The surface in question is a stretch of helices and loops on an SMI1/KNR4 family protein from Streptosporangiales, rich in arginine, and the binder is a helical miniprotein of 64 residues. Every structure and binding verdict here comes from computation, not experiment.

Target: MTVRPIDPRVRQAVNRQWRRIERWLKANAPRTYRTLGAPGRARTIAIAEAQMGVDFPDDLRASLLRHNGSRGAYGFGLGFWSEGATNLSTREIRDAWRALCARQRTDPAGEHWNGRLIPFLYQREEGTFAAVDSAGGAVVGGATEPRMPSYHALVRAVADALEQGTPLEGRRPAVTRGLLRWEQA

Starting binder: EDVEDLLDIMEDYKRHHPDATKEEFINAAYGIAGDQFGEEFVKEIKKDKKVQKALESIYYFGPS

Co-folded model of the target and the binder:
Amino acid sequence: MTVRPIDPRVRQAVNRQWRRIERWLKANAPRTYRTLGAPGRARTIAIAEAQMGVDFPDDLRASLLRHNGSRGAYGFGLGFWSEGATNLSTREIRDAWRALCARQRTDPAGEHWNGRLIPFLYQREEGTFAAVDSAGGAVVGGATEPRMPSYHALVRAVADALEQGTPLEGRRPAVTRGLLRWEQA
Amino acid sequence: EDVEDLLDIMEDYKRHHPDATKEEFINAAYGIAGDQFGEEFVKEIKKDKKVQKALESIYYFGPS
């Protein structure tokens, strides 16, 4: 299995945003900090790409290499628009993708999913996923989720909101008993 | 800086793998470094005694 290189500029940009998030979580929401997943491996991502028949964008791959999803009922997620969104590991992405593709085949009238999308975020209360479009790298979701031009843009937006404490599309970060929440402003 | 990133990542690795041997930990550090920063970076850190001491410090005194 040959691993595609990541553009070093993209890797550095994503890592910079993750350092900001990590620093803030460690200081302000330490229980959330401890939910960040272990570093992923490039070979594991490449296997998932082959199984799904899509290439993950460089920024998503860089992020998975740093934190392979999040763990636990209160696992960290980039979904600032939701009360309980959790980033998925590479394996969870592949499994969700398979389930969503299977659902699309049995309910073609439900035209919200196609196999080009990479479901990276599980929105626990809604039972739905936000995704990265493999073709252009944009973050996409349902009618109410914000559209971001890239996965990196989403990571940066979250890092900015955490550090500044300012509202991000009507929600601000808050901490309860060491856990990060996104509360309506 | 790539070295700071690697050390942060290896602190997290130690937290997730408290039972790893020193050999397993160091081999993981080089594998992760190659995955994230490339083979030239791996060659550089293998020659850098300060990085080696930092990795050992994380192994012996890092979170578990």
């Amino acid at each position: 299995m040959t691993v595609r290189p990541i553009d070093p500029r993209v890797r550095q940009a994503v890592n910079r945003q993750w350092r900001r998030i990590e620093r803030w979580l460690k200081a302000n929401a330490p229980r959330t900090y401890r939910t960040l997943g272990a570093p992923g491996r490039a070979r594991t991502i490449a296997i998932a790409e082959a199984q799904m028949g899509v290439d993950f964008p460089d920024d998503l791959r860089a992020s998975l290499l740093r934190h392979n999803g999040s763990r636990g009922a209160y696992g960290f997620g980039l979904g600032f628009w939701s009360e309980g969104a959790t980033n998925l590991s590479t394996r969870e992405i592949r499994d969700a993708w398979r389930a969503l593709c299977a659902r699309q085949r049995t309910d073609p009238a439900g035209e919200h999913w196609n196999g080009r999308l990479i479901p990276f975020l599980y929105q626990r209360e809604e039972g739905t996923f936000a995704a990265v479009d493999s073709a252009g790298g944009a973050v996409v979701g349902g009618a109410t989720e914000p559209r971001m031009p890239s996965y990196h843009a989403l990571v940066r937006a979250v890092a900015d909101a955490l550090e500044q404490g300012t509202p991000l599309e009507g929600r601000r970060p808050a901490v309860t008993r060491g856990l990060l929440r996104w509360e309506q402003a | 800086e790539d070295v700071e990133d690697l050390l942060d990542i290896m602190e997290d690795y130690k937290r997730h793998h408290p039972d790893a041997t020193k050999e397993e930990f160091i081999n993981a550090a080089y594998g992760i470094a190659g995955d994230q920063f490339g083979e030239e970076f791996v060659k550089e850190i293998k020659k850098d005694k300060k990085v080696q001491k930092a990795l050992e410090s994380i192994y012996y005194f890092g979170p578990s």

Each variant is compared with the parent, meaning the best design so far. The starting binder has no reliable modelled placement on the target, so its residues have no known contacts.

Take p.His16Leu, which puts a hydrophobic side chain in place of an imidazole on the binder's first helix. This variant's affinity probably sinks below the parent's. It has no dependable pose either, so contacts cannot explain the drop.

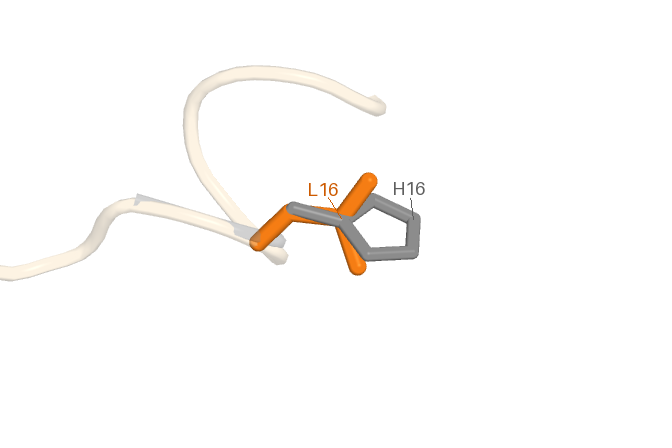
The p.His16Leu site, with the old binder laid onto the new pose and no target residue near enough to draw; close-ups show the old side chain in gray, the new in orange and target residues in blue. Throughout, dashed lines are the polar contacts of just the one model drawn; a bond that most other predictions lack is treated as absent in the text.

On the same helix, p.Asp5Ala removes a negative charge. The variant shows poorer predicted binding. Its placement stays uncertain, though giving up an acid may be costly against so much arginine.

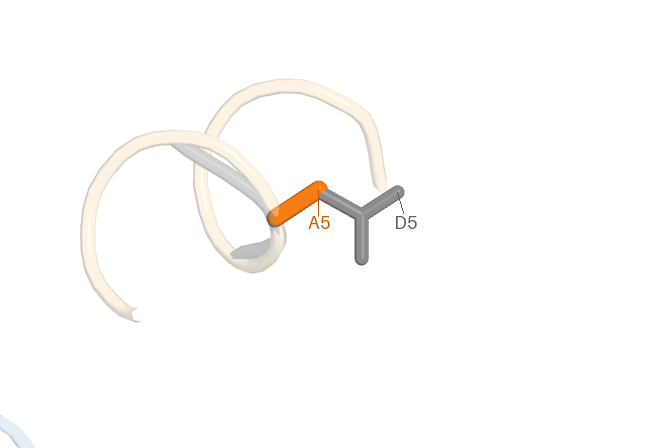
The p.Asp5Ala site, with the old binder laid onto the new pose and no target residue in range.

With p.Glu11Lys, a charge on that helix is reversed. The result is predicted to bind about as tightly as the parent, which is retained. The new lysine finds no lasting partner on the target.

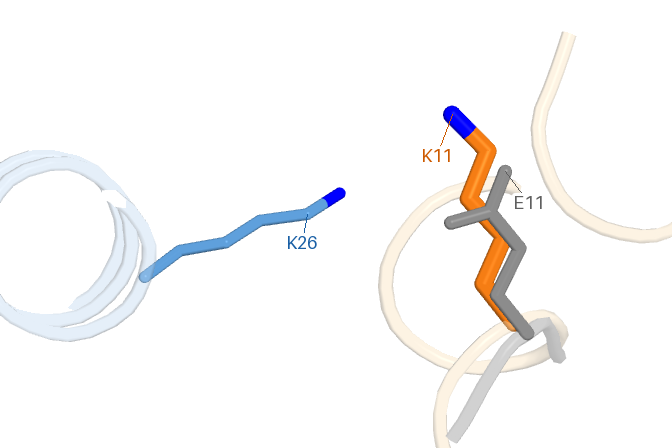
The p.Glu11Lys mutation with target Lys26.

In the second helix, p.Phe37Met trades an aromatic ring for a flexible chain. It is predicted to be neutral for binding. The pose remains unresolved, and the mutation is not kept.

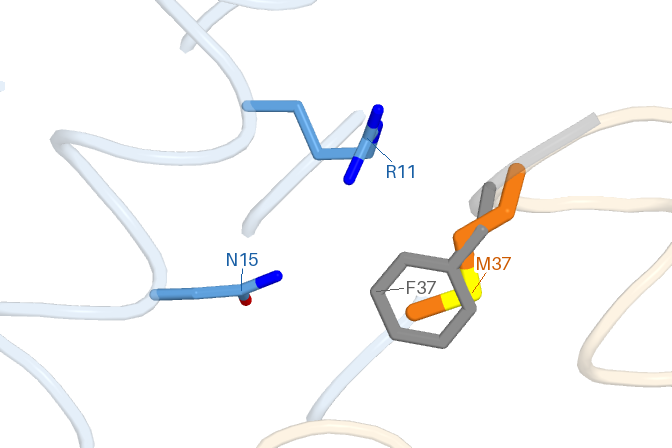
The p.Phe37Met mutation with target Arg11 and Asn15.

Back at binder position 11, p.Glu11Met replaces the acid with an uncharged side chain. If the binder undergoes this change, its complex is expected to form less readily. There is no trustworthy pose to say why, but since lysine was tolerated, losing the negative charge is unlikely to be the whole story.

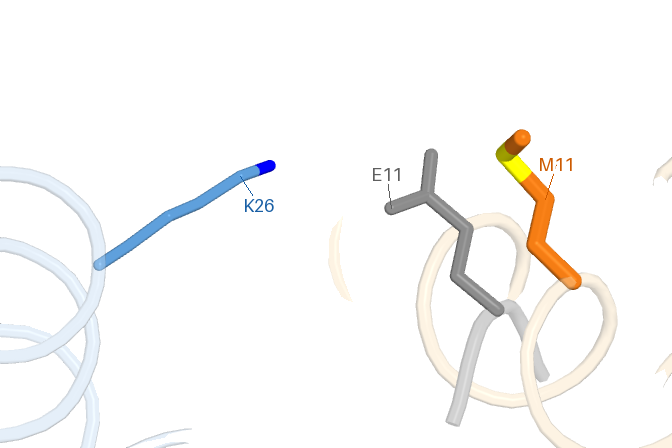
The p.Glu11Met mutation with target Lys26.

Next, p.Arg15Trp puts a bulky aromatic on the first helix. Introduced into the binder, it gives a predicted affinity that is compromised. The model still cannot place the binder, leaving the cause open.

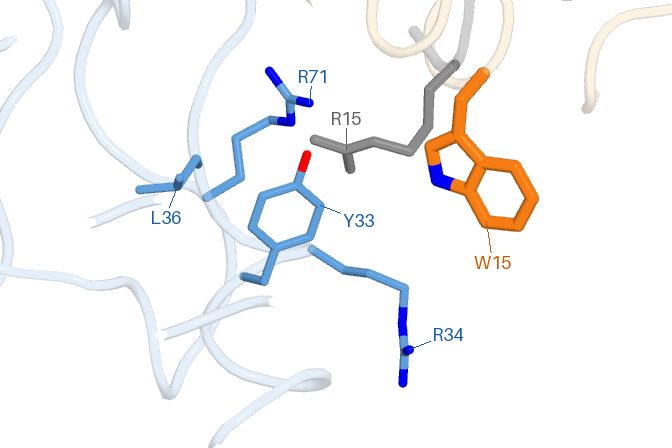
The p.Arg15Trp mutation with target Tyr33, Arg34, Leu36 and Arg71.

The mutation p.Ile9Met swaps a branched side chain on the first helix for a longer, unbranched one. This variant's affinity probably rises above the parent's, and it becomes the new parent. The binder now has a defined pose, with Met9 resting against target Pro39 and Arg66. Methionine's reach and flexibility plausibly let it fit between the proline ring and the arginine's hydrocarbon stem.

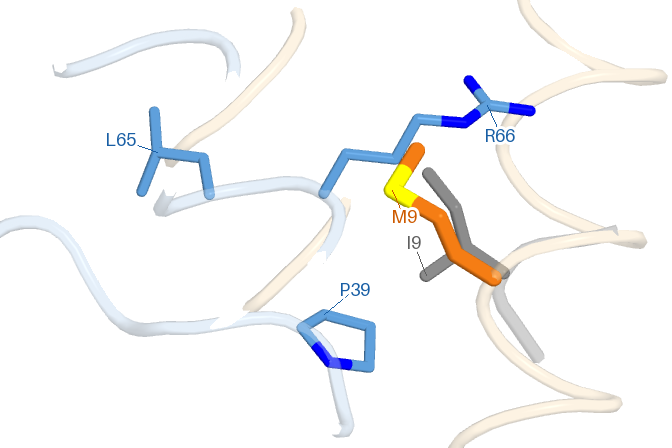
The p.Ile9Met mutation with target Pro39, Leu65 and Arg66.

In this pose, binder Arg15 lies against target Arg34 and hydrogen bonds to its backbone, and p.Arg15Lys keeps the charge while changing the group that carries it. The variant shows much poorer predicted binding. The defined pose is lost, which suggests that the guanidinium's shape and hydrogen bonding matter more than charge alone.

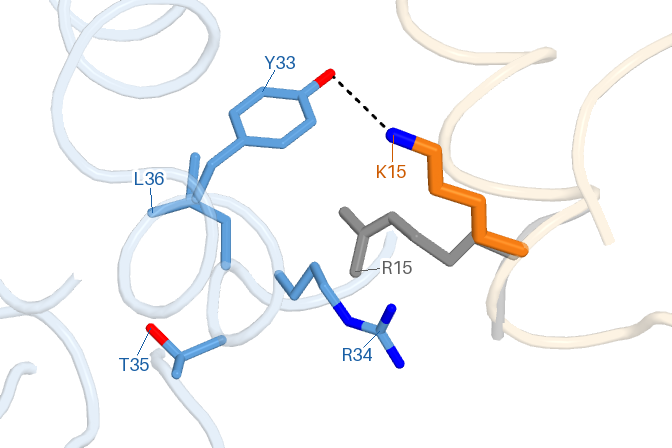
The p.Arg15Lys mutation with target Tyr33, Arg34, Thr35 and Leu36.

Now p.His16Leu is tried on the Met9 parent, where His16 hydrogen bonds to the target's Leu36 backbone and Arg71, and sits against Gly37, Ala38 and Arg71. The resulting binder is predicted to be far looser than the parent. It can no longer be placed reliably. Leucine's side chain cannot make hydrogen bonds, a likely reason it fares badly in both backgrounds.

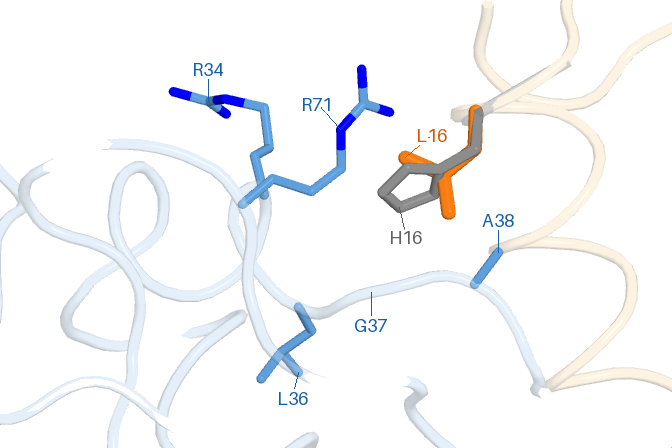
The p.His16Leu variant laid onto the earlier design's pose, with target Arg34, Leu36, Gly37, Ala38 and Arg71.

Binder Asp12 touches target Pro39, and p.Asp12Asn turns its carboxylate into an amide. The mutation is predicted to be strongly favorable for binding and is carried forward. Asn12 hydrogen bonds to the backbone of target Leu36 and Ala38. Exposed loop carbonyls need a hydrogen bond donor, so the likely gain comes from supplying one with almost no change in size.

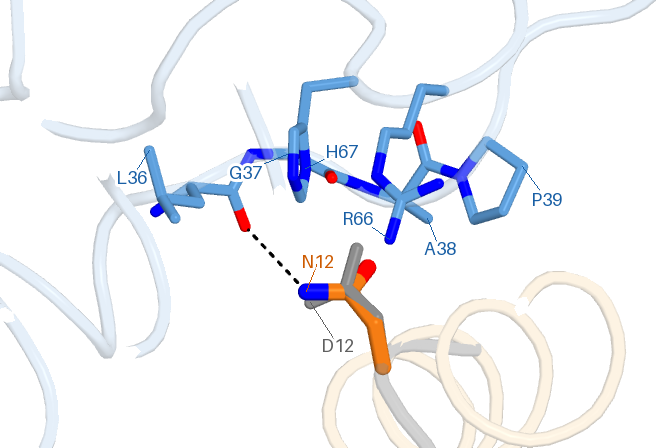
The p.Asp12Asn mutation with the target's Leu36 to Pro39 loop, Arg66 and His67.

On the fourth helix, binder Lys49 has no consistent contact with the target, and p.Lys49Pro stiffens the backbone there. With this change, the complex is expected to form about as readily as before. Pro49 also stays clear of the target, which probably explains the indifference, and the parent stands.

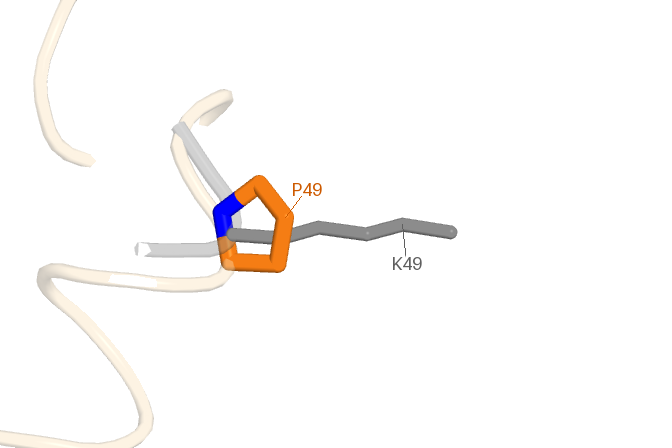
The p.Lys49Pro site, with no target residue near enough to draw.

Binder Gln36, on the second helix, hydrogen bonds to the backbone of target Leu65 and, through its own backbone, to target Arg11. Introducing p.Gln36Met gives a predicted affinity that is greatly improved, and this variant becomes the parent. Met36 keeps the backbone bond to Arg11 and nestles against target Arg11, Leu65 and Arg66, while binder Asp5 comes to lean on target Asn15. Covering the leucine and the arginine stems seems worth more than glutamine's side-chain hydrogen bond.

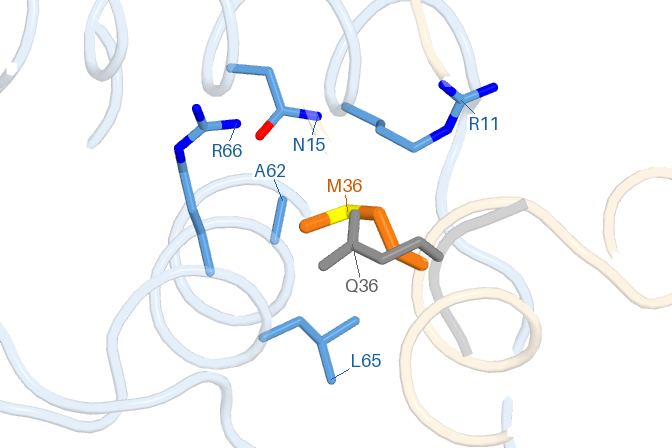
The p.Gln36Met mutation with target Arg11, Asn15, Ala62, Leu65 and Arg66.

Near the binder's N-terminus, Asp2 forms a salt bridge with target Arg11, and p.Asp2Leu removes the acid. This variant's affinity probably stays level with the parent's, so it is not adopted. Leu2 makes no persistent contact, and the backbone hydrogen bond from binder Gly31 to target Arg41 also disappears. Neither interaction appears essential, perhaps because water competes well for such polar groups.

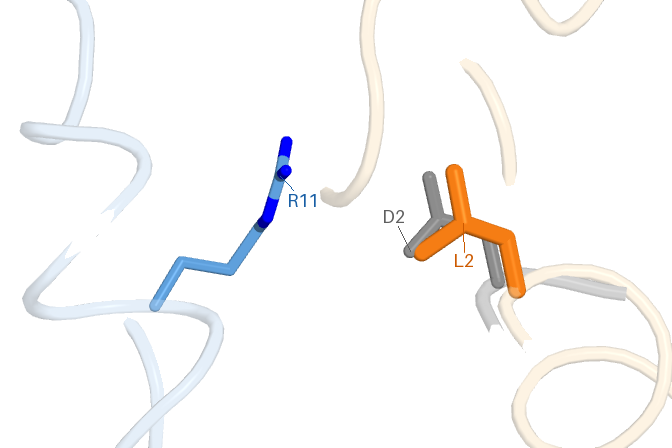
The p.Asp2Leu mutation with target Arg11.

Binder Phe37 lies against target Arg11, and p.Phe37His makes its ring smaller and more polar. The variant shows much poorer predicted binding. His37 still touches Arg11, binder Asp35 gains packing against target Arg41, and the Gly31 bond is lost. That bond was dispensable in p.Asp2Leu, so the contacts explain little. Histidine may simply be too polar here, which would fit methionine being tolerated earlier, albeit without a reliable pose.

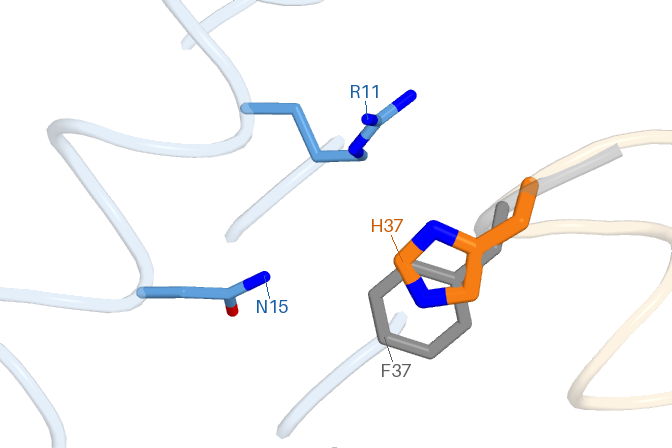
The p.Phe37His mutation with target Arg11 and Asn15.

Binder Met36 sits against target Arg11, Leu65 and Arg66, and p.Met36Phe puts a rigid ring in its place. The resulting binder is predicted to be far looser than the parent. Phe36 keeps those contacts and the backbone bond, and also reaches target Asn15 and Ala62. Elsewhere, Asp5 switches from packing to hydrogen bonding with Asn15, and the Asp2 salt bridge and Gly31 bond vanish. The ring is probably too bulky and shifts the surrounding interface, so touching more residues need not mean a better fit.

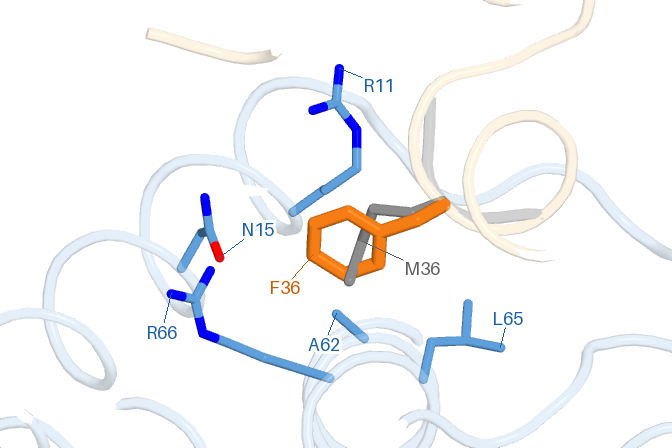
The p.Met36Phe mutation with target Arg11, Asn15, Ala62, Leu65 and Arg66.

The best design overall carries p.Ile9Met, p.Asp12Asn and p.Gln36Met. Its interface is modelled with confidence, and it is predicted to bind far better than the start.

Final binder: EDVEDLLDMMENYKRHHPDATKEEFINAAYGIAGDMFGEEFVKEIKKDKKVQKALESIYYFGPS

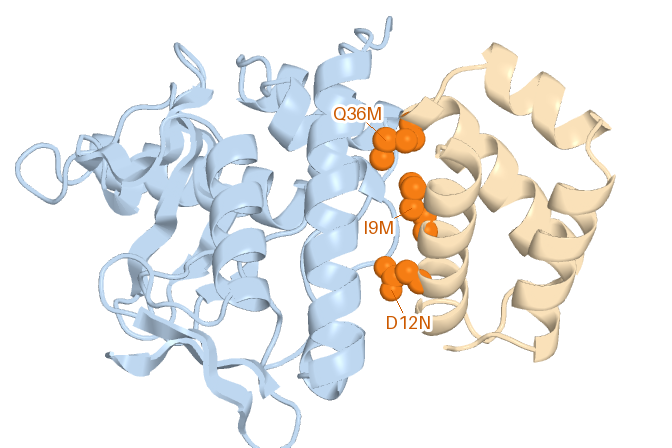
The final complex, with the target in pale blue, the binder in pale orange and the side chains that differ from the start as orange spheres.

For this target, the predictions favor flexible hydrophobic side chains at the center of the interface: methionine at binder position 9 against target Pro39 and Arg66, and at 36 against Arg11, Leu65 and Arg66. Alongside them, binder Phe37 covers target Arg11 and binder Ile32 meets Pro39.

The target's loops favor hydrogen bonding partners. Binder His16 engages the Leu36 backbone and Arg71, while Asn12, in the final model, bonds to the Gly37 backbone and His67. Arginine is preferred at binder position 15, although its contact with target Arg34 is not among those in the final model. Binder acids complement the arginines, with Asp5 pairing with Arg19 and Arg66, Asp35 with Arg41, and the more dispensable Asp2 with Arg11. Binder Asp8 sits near the like charge of target Glu22, an untested possible liability.

The predictions argue against an acid at binder position 12, leucine at 16, lysine or tryptophan at 15, phenylalanine at 36 and histidine at 37, and, on weaker evidence, against alanine at 5 and methionine at 11.